# Nanobody variants against a trigger factor C-terminal domain-containing protein

The target is a bacterial trigger factor C-terminal domain-containing protein.

Target sequence: MNDNNLTIPAEVQTFLEGMLQDAGMNLADDDMKTEMVKELYLRLDAYITSVVATALPQKHLDEFIKMNEEKRSREEVEQFLQDNMPHSKEVFAKAFSDFRSLYLGNVKKARDGAN

Starting nanobody, numbered sequentially along the chain: QVQLVESGGGLVQAGGSLRLSCAASGRLPSNQAMGWFRQAPGKERESVAAINWELGLSHYADSVKGRFTISRDNSKNTVYLQMNSLKPEDTAVYYCAAMPSIFQKDDEGENYWGQGTQVTVSS

All structures and binding effects here are predictions, not measurements.

## 1. What does P100->T + N111->R do?

In the binder's CDR3, P100 rests against target N68, and N111 hydrogen-bonds to target E69. The variant ranks lower, so the starting design is the current lead. No reliable pose emerges; losing proline's rigidity or adding arginine's bulk could be responsible.

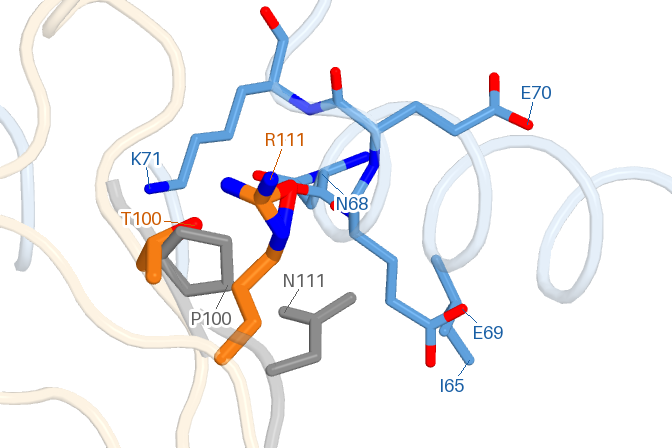
P100->T + N111->R near target N68 and E69, with old side chains gray, new ones orange and target residues blue. In every panel, a dashed line is a polar contact in that particular model; the text goes by what most predictions agree on, which may be fewer bonds.

## 2. How does L55->Y + S101->N fare?

L55 in CDR2 contacts target R43 and F99, while S101 in CDR3 hydrogen-bonds to target D45. Predicted affinity is about the same. Tyrosine also reaches target L102, and asparagine touches D45 and A46 without the hydrogen bond, so the changes may offset each other.

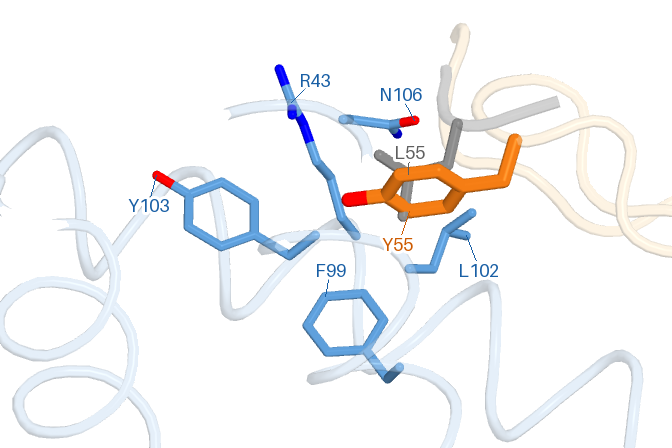
L55->Y near target R43, F99 and L102.

## 3. What follows from H59->Y + N111->D?

H59 in CDR2 lies against target Y47, S50, V51 and T54; N111 bonds to target E69. Computed binding goes down, and the pose becomes uncertain. Tyrosine may crowd the helix, or aspartate may repel E69.

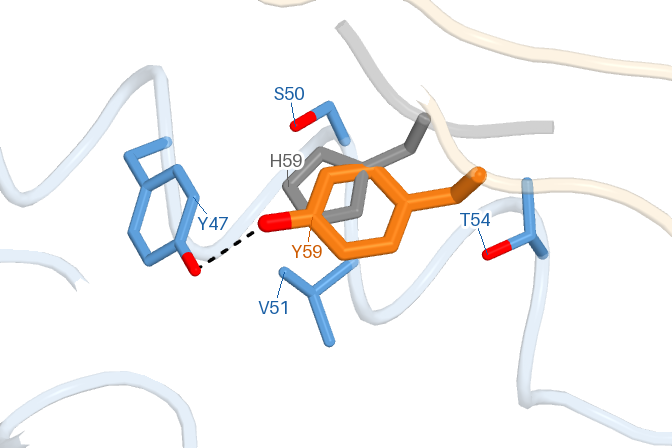
H59->Y near target Y47, S50, V51 and T54.

## 4. What about S101->G + E110->K?

S101 bonds to target D45, while E110, also in CDR3, has no lasting contact. This variant is predicted to bind more tightly and becomes the current lead. G101 only grazes the target, as does K110 at target K71, but binder K105 and G109 gain hydrogen bonds to the backbones of target R72 and K71. Glycine may let the loop settle differently, though either mutation could contribute.

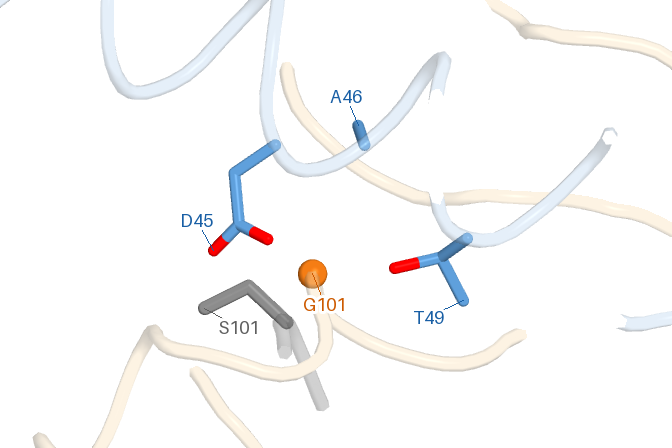
S101->G near target D45, A46 and T49.

## 5. Does I51->L + D106->N matter?

I51 in CDR2 has no steady partner, and D106 in CDR3 brushes target K71. The ranking holds level. Both replacements are similarly detached, which probably explains the indifference.

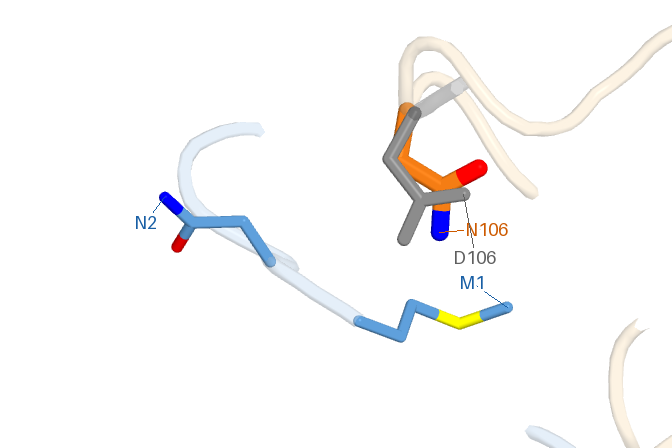
D106->N near target M1 and N2.

## 6. What does F103->Y + K110->R change?

F103 in CDR3 contacts target D45, R74 and E78, its backbone bonding to D45; K110 skims target K71. Computed binding hardly moves. Tyrosine adds contact with target Y41 and a hydrogen bond to E78, while arginine stays peripheral. The new bond may merely replace one to water.

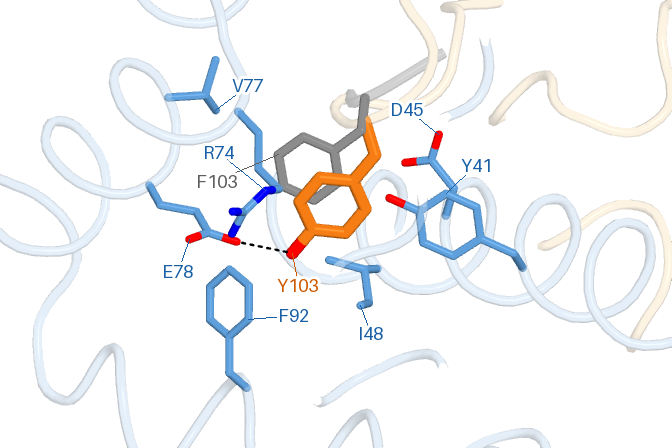
F103->Y near target Y41, D45, R74 and E78.

## 7. How does F103->K + N111->V compare?

F103 sits against target D45, R74 and E78, and N111 now bonds to target N68 and E69. Predicted affinity decreases. Lysine keeps the backbone bond to D45 but leaves R74 and E78 for target L6 and Y41. Valine touches E69 without bonding. Repulsion from R74 or the missing polar group at 111 could explain the drop.

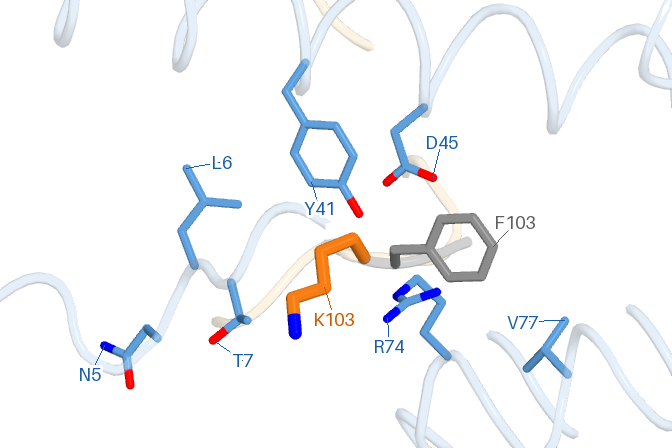
F103->K near target L6, Y41, D45 and R74.

## 8. What does K105->E do alone?

K105 in CDR3 bonds to the backbone of target K71 and R72 and touches S73. The variant ranks about the same. Glutamate only brushes target N5 and R74, suggesting that the lysine's contacts are dispensable.

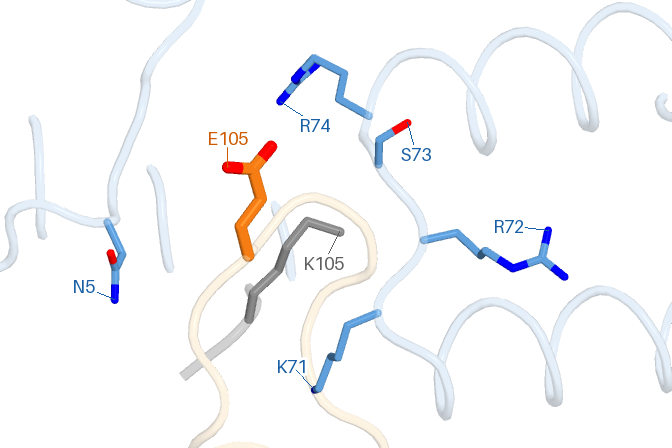
K105->E near target N5, K71, R72 and R74.

## 9. What comes of I51->L + K110->R?

I51 has no regular target contact, and K110 grazes target K71. Predicted affinity is essentially unchanged. Neither new side chain engages the target, consistent with conservative swaps outside the main interface.

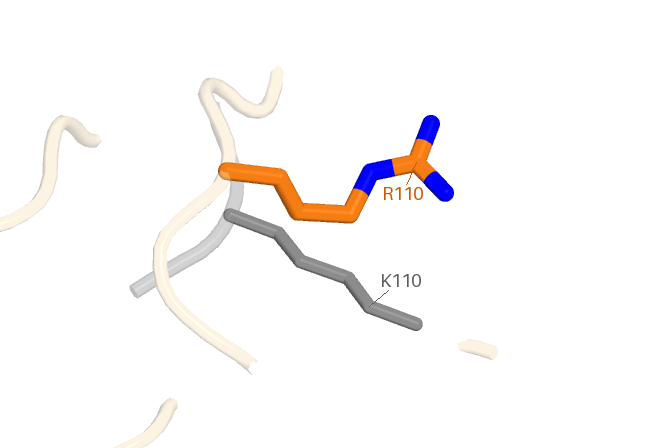
K110->R, with no target residue close enough to draw.

## 10. How does N31->V + F103->T fare?

N31 in CDR1 touches target L42; F103 meets target D45, R74 and E78. Computed binding stays level. Valine still touches L42, while threonine loses E78 but adds target Y41 and a side-chain bond to D45. That bond may compensate for the ring, which appears inessential.

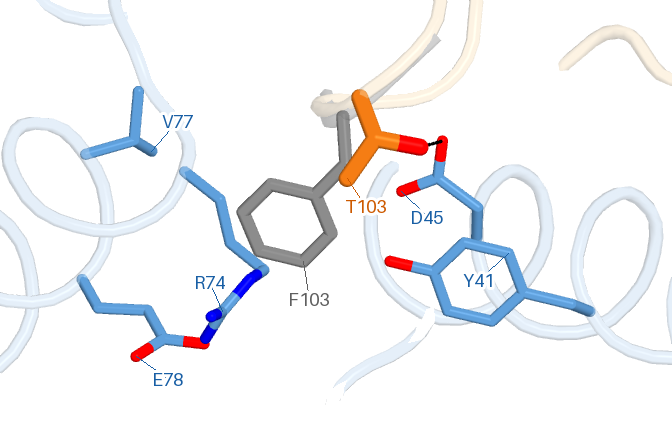
F103->T near target Y41, D45, R74 and E78.

## 11. What about K105->T + N111->S?

K105 bonds to the backbone of target K71 and R72, and N111 to target N68 and E69. The ranking barely shifts. Threonine just rests against K71, while serine keeps the N68 bond and touches E69. A small polar residue seems sufficient at 111.

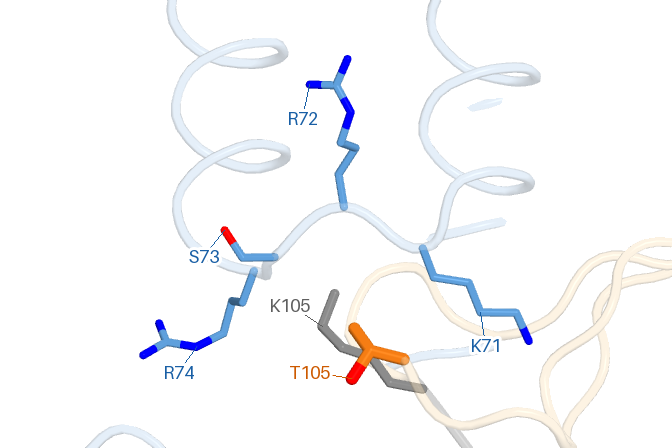
K105->T near target K71, R72 and S73.

## 12. What does L55->D + L57->F do?

Both CDR2 leucines contact target Y47 and L102, and L55 also touches F99. Predicted affinity increases greatly, making this the current lead. F57 spreads across target Y47, F99, L102, Y103 and N106, while D55 lies against target R43. An aromatic ring on a hydrophobic patch and an acid beside arginine both plausibly help, but their shares are unknown.

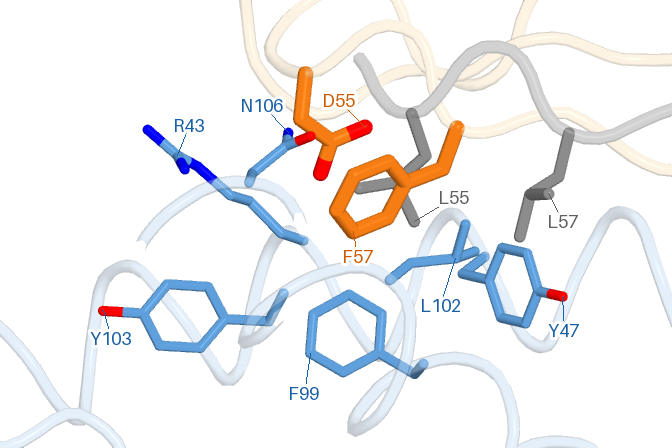
L55->D + L57->F near target R43, Y47, F99, L102 and Y103.

## 13. What follows from F57->V + I102->F?

F57 covers the target's Y47 patch. I102 in CDR3 contacts target T49, F64 and V77, with backbone bonds to D45 and T49. The variant is predicted to bind more weakly. V57 retains only target L102; F102 reaches target M67 and N68 but loses T49 and its bond. Poorer fit at either site could be the cause.

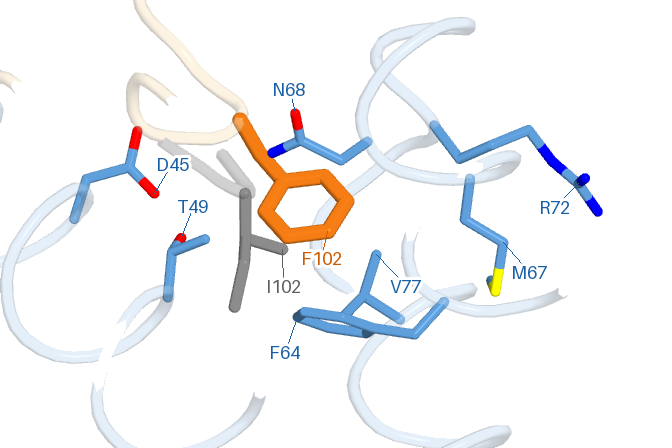
I102->F near target T49, F64, M67 and V77.

## 14. How does G101->S + D107->G compare?

G101 skims target D45, A46, T49 and N68, and D107 in CDR3 touches target M1. Computed binding goes down sharply. Serine regains its D45 bond and G107 brushes target K71, but binder K105 loses contacts with K71 and R72. Since K105->E is tolerated, that loss is an incomplete explanation; a changed loop shape may matter more.

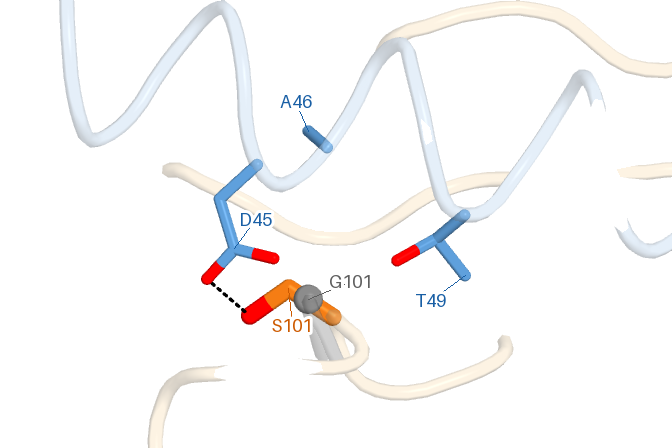
G101->S near target D45, A46 and T49.

## 15. What does D107->E + G109->A change?

D107 touches target M1, and the backbone of G109 in CDR3 bonds to target K71. The variant ranks higher and is the new current lead. E107 has no steady partner, A109 keeps the K71 bond, and binder E54 gains a salt bridge to target R43. The local contacts do not explain the gain, though alanine may stiffen the loop.

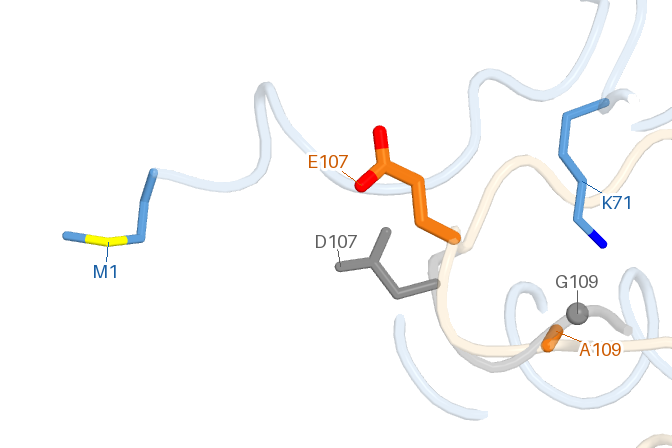
D107->E + G109->A near target M1 and K71.

## 16. What does N52->T do alone?

N52 in CDR2 bonds to the backbone of target R43 and contacts A46 and Y47. Predicted affinity increases, and the variant takes over as the current lead. Threonine drops the bond but keeps A46 and Y47, while binder A33 and A50 gain contacts with target T49 and S50. Its compact, partly nonpolar side chain probably fits this helix better.

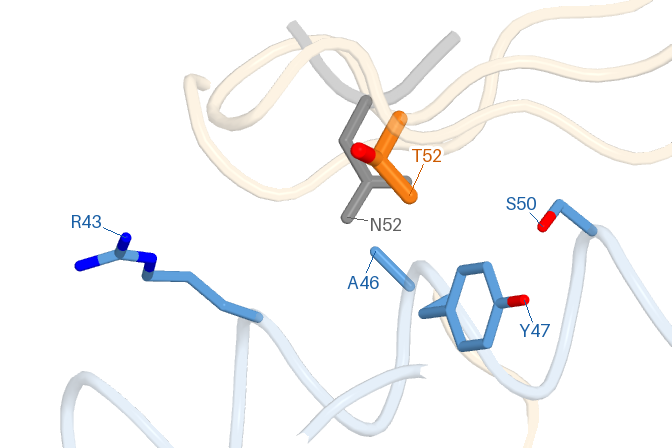
N52->T near target R43, A46 and Y47.

## 17. How does D55->Y + F57->G fare?

D55 forms a salt bridge with target R43, and F57 covers target Y47, F99, L102 and Y103. This variant ranks lower. Tyrosine touches R43 and takes over much of the patch, but G57 only grazes Y47 and L102. Moving the ring apparently cannot make up for the lost salt bridge and Y47 packing.

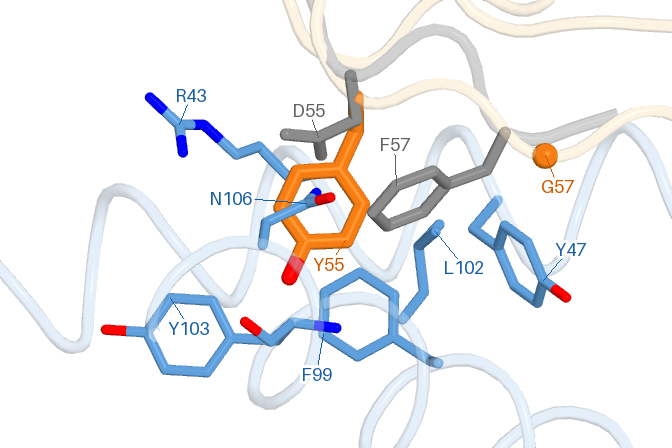
D55->Y + F57->G near target R43, Y47, F99 and L102.

## 18. Does S58->A matter?

S58 in CDR2 lightly touches target Y47. Computed binding is about the same. Alanine makes equally faint contact, so the hydroxyl seems unimportant.

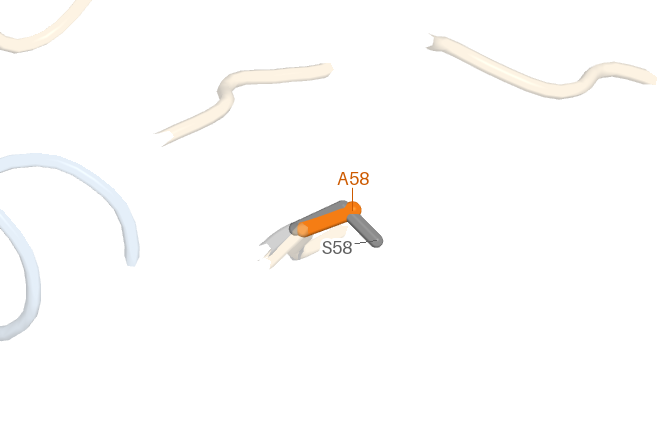
S58->A, with no target residue close enough to draw.

## What does this target want from a binder?

The best design is variant 16, which is predicted to bind far more tightly than the start. It carries N52->T + L55->D + L57->F + S101->G + D107->E + G109->A + E110->K.

Final sequence: QVQLVESGGGLVQAGGSLRLSCAASGRLPSNQAMGWFRQAPGKERESVAAITWEDGFSHYADSVKGRFTISRDNSKNTVYLQMNSLKPEDTAVYYCAAMPGIFQKDEEAKNYWGQGTQVTVSS

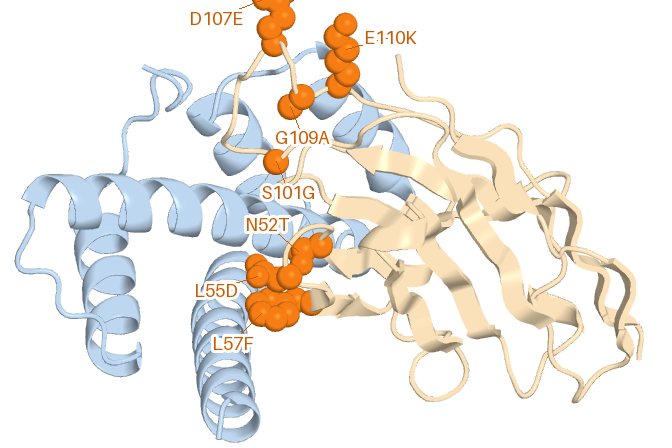
The final complex, with the target pale blue, the binder pale orange and changed side chains as orange spheres.

In CDR2, the predictions favor an aromatic residue at 57 on target Y47, F99, L102 and Y103, paired with an acid at 55 beside R43. They also favor threonine at 52, against target A46 and Y47.

In CDR3, they favor glycine at 101, isoleucine at 102 against target T49, V52, F64 and V77, and a small polar residue at 111. The backbone of binder 102–104 bonds to target D45. Framework F37, R45 and W113 meet target L61, D62 and I65, though no variant tests them.

Binder positions 51, 58 and 105 tolerate the replacements tried, and 103 accepts tyrosine or threonine. The predictions discourage shrinking 57, charging 111, placing lysine at 103, enlarging 102 and combining S101 with G107. Each warning comes from paired mutations, so none is established for a single residue.